The target is the hydrogenase maturation nickel metallochaperone HypA from the Parcubacteria group.

Target sequence: MHDIHVANKVYKLVLEYAQKTGLKIVKKVEIDLGSITEHGANISAENLEFNLKMLGRDFFPDDVQINISKVTGSDWKLVSISGD

Starting nanobody, numbered sequentially rather than by an antibody scheme: QVQLVESGGGSVQAGGSLRLSCAASGSGFIILAMGWFRQAPGKEREGVAALVTFNGATYYADSVKGRFTVSLDNAKNTVYLQMNSLKPEDTALYYCAAQVLLRSGNEYRVDNDYWGQGTQVTVSA

This is the structural model for those sequences.
Amino acid sequence: MHDIHVANKVYKLVLEYAQKTGLKIVKKVEIDLGSITEHGANISAENLEFNLKMLGRDFFPDDVQINISKVTGSDWKLVSISGD
Amino acid sequence: QVQLVESGGGSVQAGGSLRLSCAASGSGFIILAMGWFRQAPGKEREGVAALVTFNGATYYADSVKGRFTVSLDNAKNTVYLQMNSLKPEDTALYYCAAQVLLRSGNEYRVDNDYWGQGTQVTVSA
């Protein structure tokens, strides 16, 4: 099952941080992903990356780097954004 | 980098009011959220109130809802806590805390390890 609730929350936060920082282009996003279960399945790093790129297809450059590190715990964290 | 300085603590009789201030100073950061925590003698530190800067969302502990109001002056990077209808149970050391984005070149990194020294609030019966 592909659930995009976490991806929507992460993408909104990226947009908000981009606005507050004044970055014109977000080239890299770093995320820590714990063990999050939605509808009986863990959210994988690959699914989160796919969903973020789809949500941000009109915002991210084609070569955006979305780096997701698996961490202990049951939450996610937007660690950093970088760009121009 | 970032320093948080609280002010406005003091002694007041029950039913009184106090206004705490917390000013963030330094460079190379953007405030994401600011909040207030308190610790009474022999008790664990507890969250009191918080404010998210980009959407204005506020959060309050159940024990202070309706009596305390958190607000922000973005131009001064200062958060306020208006404490009305104070009770002896509100007696505590009040701390300001902040979550920020730290700038390093083209990178903005989230950091939430910023705390003030605390300001004492004492409410007498």

All structures and binding changes here are computational predictions, not experimental observations.

## Trial 1: F54L

In the binder's CDR2, F54 rests against E16 and K20 on a target helix. The F54L variant is predicted to associate about as readily as the starting design, which remains the incumbent. Leucine keeps those contacts and also reaches the target's Y17, so an aromatic ring seems unnecessary here.

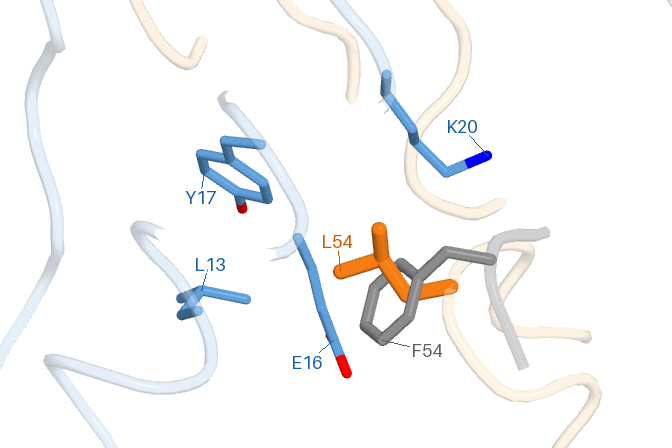
F54L beside target L13, E16, Y17 and K20, with the old side chain gray, the new one orange and target residues blue. In every panel, a dashed line is a polar contact in that particular model; a bond that most other predictions lack is treated as absent in the text.

## Trial 2: F54Y, Y108S, R109Y

F54Y adds a hydroxyl at that helix contact, while Y108S and R109Y alter CDR3. Y108 lies against target T21 and L23 and pairs its backbone with I81; R109 forms a salt bridge with target E30 and touches S80.

With these swaps applied, predicted binding is greatly reduced. The variant cannot be placed reliably, so I can only suspect the loss of Y108's ring, R109's charge or both.

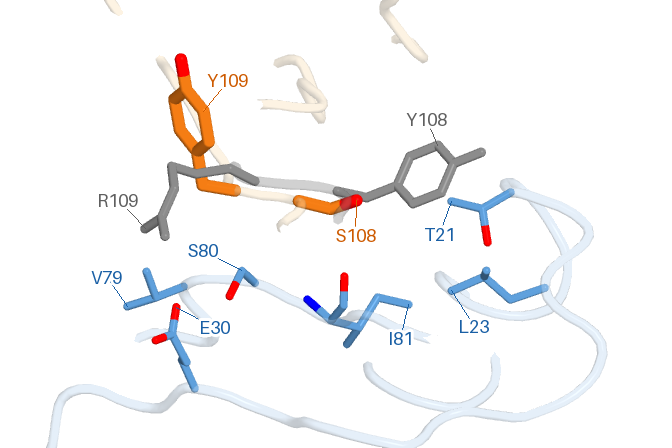
Y108S and R109Y overlaid on the earlier design's pose, near target T21, L23, E30 and V79 to I81.

## Trial 3: E107H, R109F, V110W

These swaps face a target strand. E107 touches target S80 near the like-charged E30, R109 bridges to E30, and V110 contacts target Y17 and K77 while hydrogen bonding to V79, backbone to backbone.

Carrying all three, the modelled complex appears far less stable than the incumbent's, with no trustworthy binding geometry. Bulky rings may crowd the strand pairing, though no swap can be singled out.

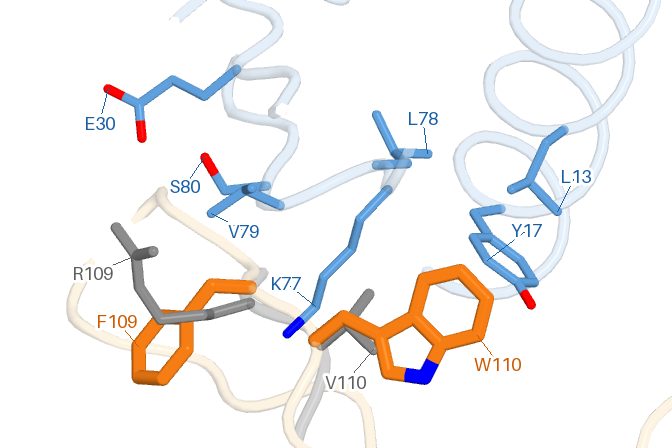
V110W and R109F with target L13, Y17, E30 and K77 to S80.

## Trial 4: I31V, F54L, D111R

F54L returns at the helix, joined by swaps at I31, which grazes target K20, and D111, which has no persistent target contact. For this variant we'd expect stronger binding, and it becomes the incumbent.

L54 again adds target Y17, and the binder's V110 now nestles against target V79. Neither V31 nor R111 steadily touches the target. Since F54L alone is neutral, the other swaps or the combination probably matter, perhaps through loop shape.

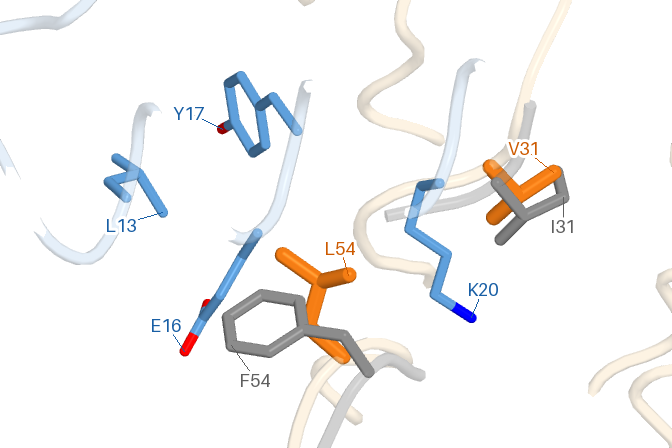
F54L and I31V alongside target L13, E16, Y17 and K20.

## Trial 5: E107D, R109K, V110I

Here each residue keeps its chemical class. E107 and R109 both touch target S80, R109 also pairs with E30, and V110 holds target V79. The swaps leave the nanobody a much weaker predicted binder.

D107 hydrogen bonds to target S82, I110 keeps V79 and adds Y17 and L78, and the binder's N106 settles against target G83. K109, however, loses the salt bridge. That loss or a strained fit around isoleucine might outweigh the added contacts.

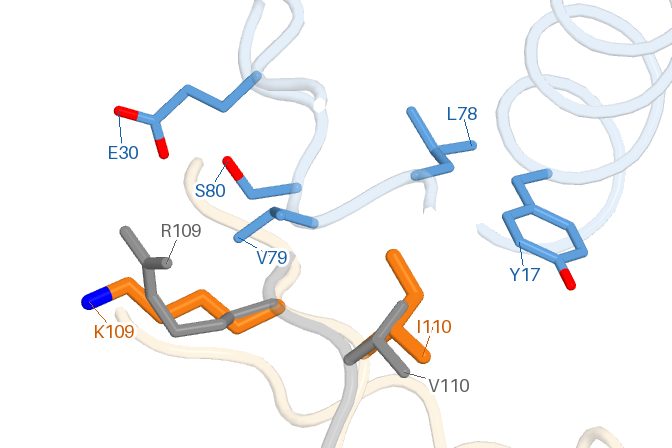
V110I and R109K among target Y17, E30 and L78 to S80.

## Trial 6: I30V

I30, in CDR1, leans on target K20 and T21. With valine there, the binder is predicted to associate about as readily as the incumbent, which stays. The same contacts survive, suggesting that isoleucine's extra carbon contributes little.

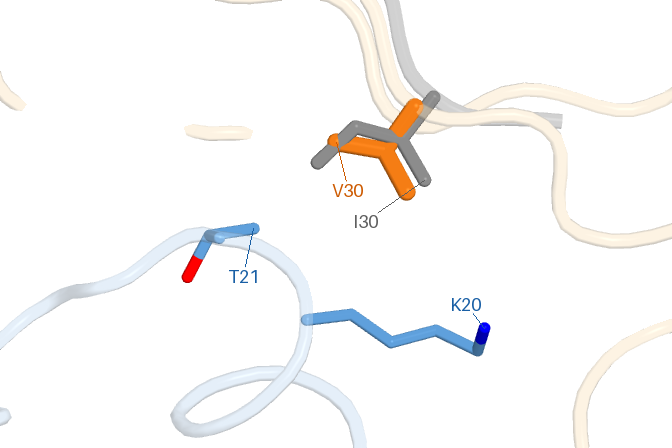
I30V next to target K20 and T21.

## Trial 7: L32E, L54I, Y108H

L32 touches target Y17, L54 spans E16, Y17 and K20, and Y108 covers T21 and L23. With the three swaps applied, computed binding falls sharply, and no dependable pose emerges. Putting a carboxylate into a nonpolar contact could be costly, as could the smaller, more polar ring at 108.

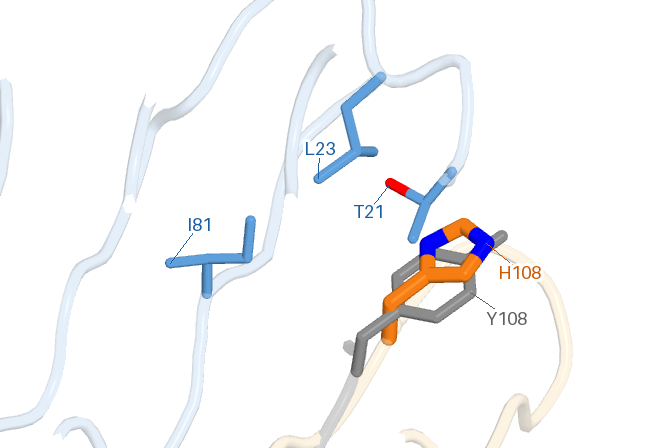
Y108H with target T21, L23 and I81.

## Trial 8: I30Y, L54A, Y108P

I30 and L54 both meet target K20, while Y108 pairs its backbone with target I81. Carrying these swaps, the complex appears much less stable in the prediction, and its arrangement is uncertain. Proline lacks both tyrosine's aromatic ring and a backbone NH, which could undo the pairing, but the other swaps may share the blame.

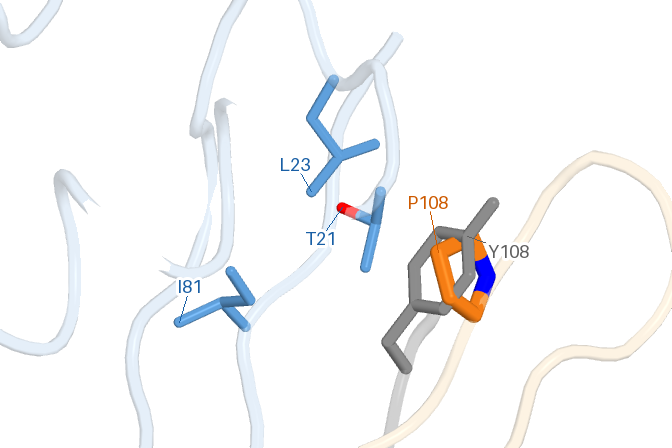
Y108P with target T21, L23 and I81.

## Trial 9: I30T, A33G, E107H

I30 contacts target K20 and T21, A33 makes no lasting contact, and E107 sits on target S80 near E30. For this variant we'd expect weaker binding than the incumbent's.

H107 hydrogen bonds to target S82 and N106 engages target G83 more fully, but T30 loses target T21 and R109 leaves target S80. Poorer packing, or a CDR1 loosened by glycine, may outweigh the relief of charge repulsion.

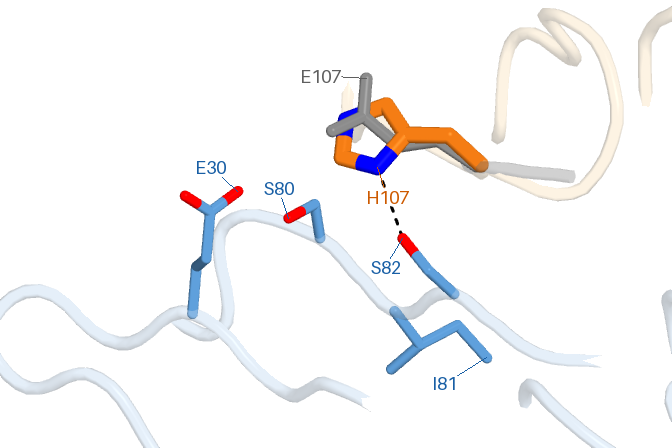
E107H near target E30, S80, I81 and S82.

## Trial 10: T53A

In the incumbent, T53 of CDR2 has no consistent hold on the target. T53A leaves the nanobody about as good a predicted binder and is not kept. Alanine makes no steady contact either, so the threonine hydroxyl looks dispensable.

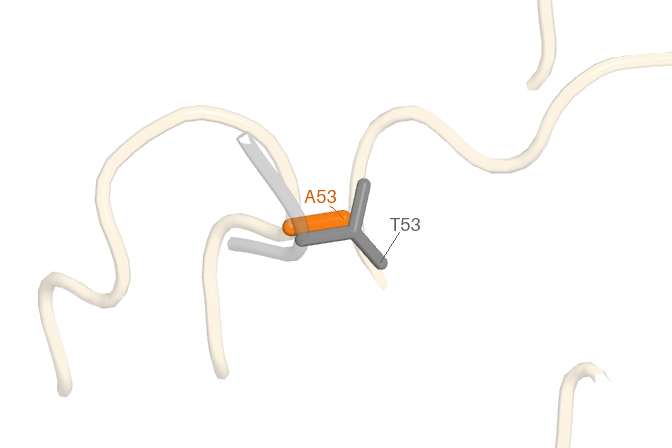
T53A, with no target residue near enough to draw.

## Trial 11: V52S

Its neighbour V52 also lacks a steady target contact. The V52S variant is predicted to associate more readily than the incumbent and replaces it.

Serine gains no lasting contact, and the binder's V110 loses its packing against target V79, so the contacts don't explain the improvement. An effect on CDR2 conformation is one possibility.

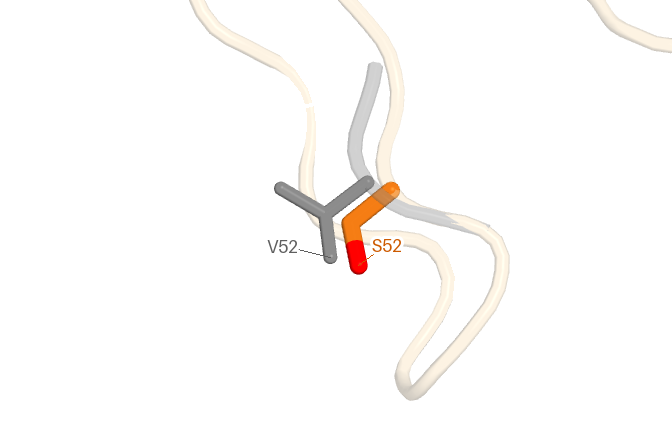
V52S, with no target residue within drawing range.

## Trial 12: L32I, T53A, E107H

L32 rests on target Y17, T53 now brushes target K20, and E107 still touches target S80 near E30. With these swaps applied, predicted binding is roughly maintained, and the incumbent stays.

I32 keeps Y17, and V110 regains its packing on target V79. Hydrogen bonds link the A53 backbone to target K20, H107 to target S82 and N106 to target G83. R109 loses both E30 and S80 on the target. Gains and losses may cancel, which suggests the salt bridge is not indispensable.

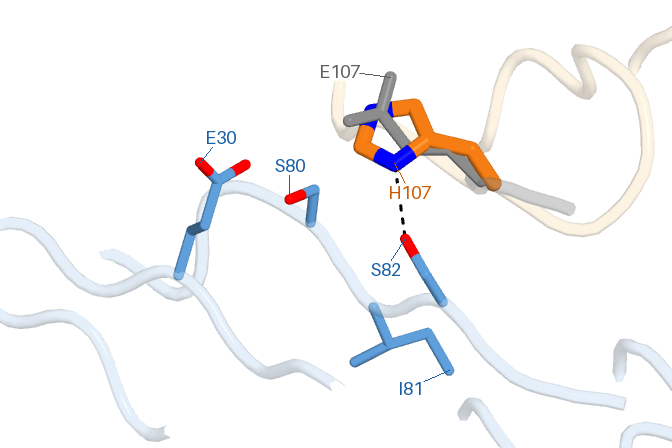
E107H beside target E30 and S80 to S82.

## Trial 13: L32I, V110P, D113G

L32 and V110 both touch target Y17, and V110 also makes its backbone hydrogen bond to target V79. D113 has no regular target partner. Carrying these swaps, the modelled complex appears more stable, and the variant becomes the incumbent.

I32 and P110 retain Y17, although proline gives up the V79 bond. N106 and E107 gain hydrogen bonds to target G83 and S80 respectively, and L54 picks up packing against target E16. Proline may hold CDR3 in a suitable shape, but its contribution is not isolated.

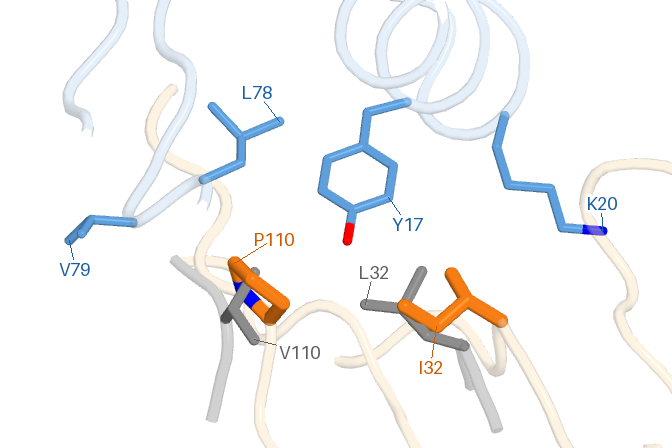
V110P and L32I around target Y17, K20, L78 and V79.

## Trial 14: L101M

L101, in CDR3, also presses against target Y17. For L101M we'd expect weaker binding than the incumbent's. Methionine still reaches Y17, so the contacts alone offer no explanation; its flexible, unbranched chain may fit the ring less snugly.

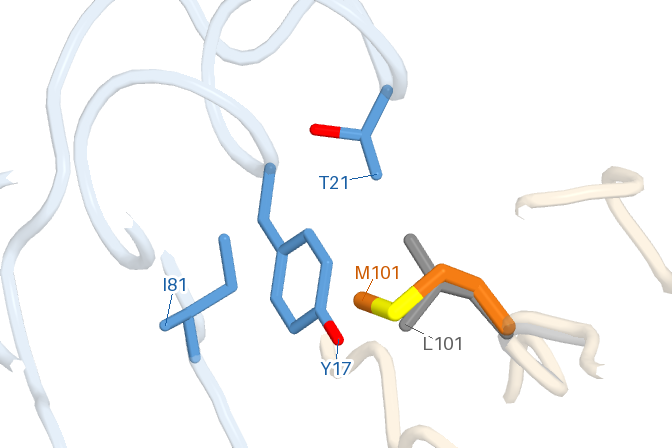
L101M near target Y17, T21 and I81.

## Trial 15: L54A

L54 lies across target E16, Y17 and K20. L54A leaves the nanobody a weaker predicted binder. Alanine keeps E16 and K20 but loses Y17. Phenylalanine also lacks that contact yet matches leucine in trial 1, so reduced nonpolar bulk is the likelier cause.

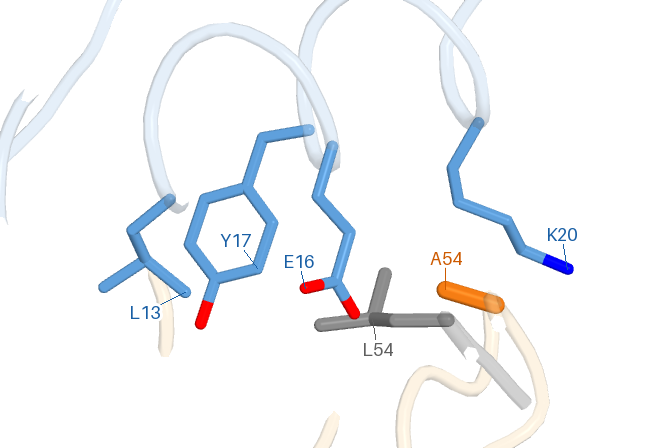
L54A facing target L13, E16, Y17 and K20.

## Trial 16: L101R, Y108R, P110L

L101 and P110 contact target Y17, and Y108 sits over target T21 and L23. With these swaps applied, expected binding drops steeply, and the binder finds no convincing placement. Arginines probably suit these uncharged contacts poorly, especially near target K20, and removing proline may add to the cost.

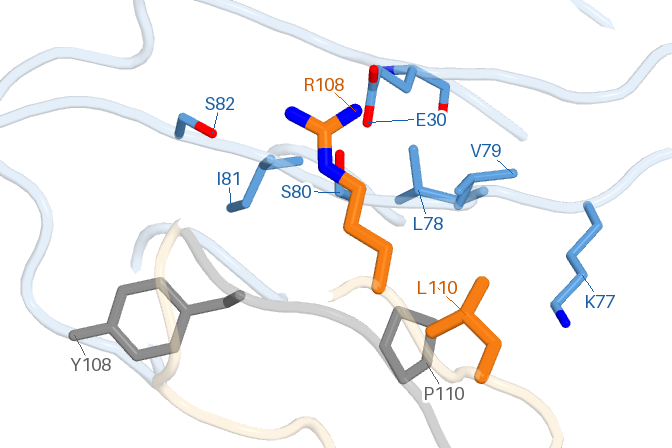
Y108R and P110L overlaid on the earlier design's pose, with target E30 and K77 to S82.

## The resulting design

The best design comes from trial 13 and is predicted to bind far better than the start. It carries I31V, L32I, V52S, F54L, V110P, D111R and D113G.

Final sequence: QVQLVESGGGSVQAGGSLRLSCAASGSGFIVIAMGWFRQAPGKEREGVAALSTLNGATYYADSVKGRFTVSLDNAKNTVYLQMNSLKPEDTALYYCAAQVLLRSGNEYRPRNGYWGQGTQVTVSA

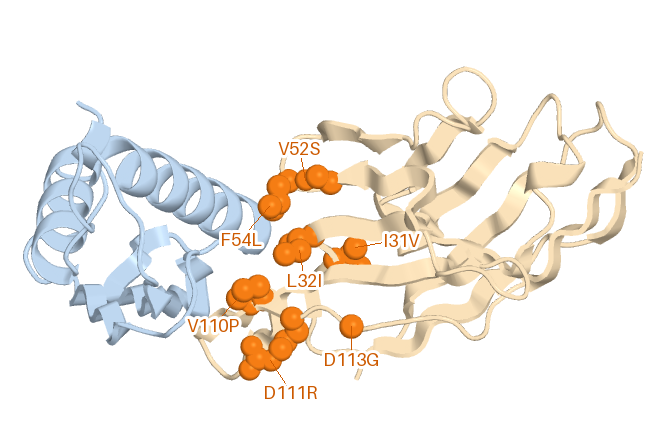
The whole final complex, with the target pale blue, the binder pale orange and side chains that differ from the start as orange spheres.

## What HypA wants from a binder

Along the target helix, the predictions favor nonpolar binder side chains: isoleucine or valine at 30 against K20 and T21, leucine or isoleucine at 32 and leucine at 101 against Y17, and leucine or phenylalanine at 54 over E16 and K20.

Along the target strand, they favor backbone pairing of binder N106 with G83 and binder Y108 with I81, with the tyrosine covering target T21 and L23. The best design also has R109 opposite target E30 and a compact proline at 110. Away from direct contact, serine is favored over valine at binder position 52.

The predictions argue against alanine at 54 and methionine at 101. They also disfavor replacing Y108, putting charge at 32 or 101, and enlarging 110, though those warnings rest only on combined swaps.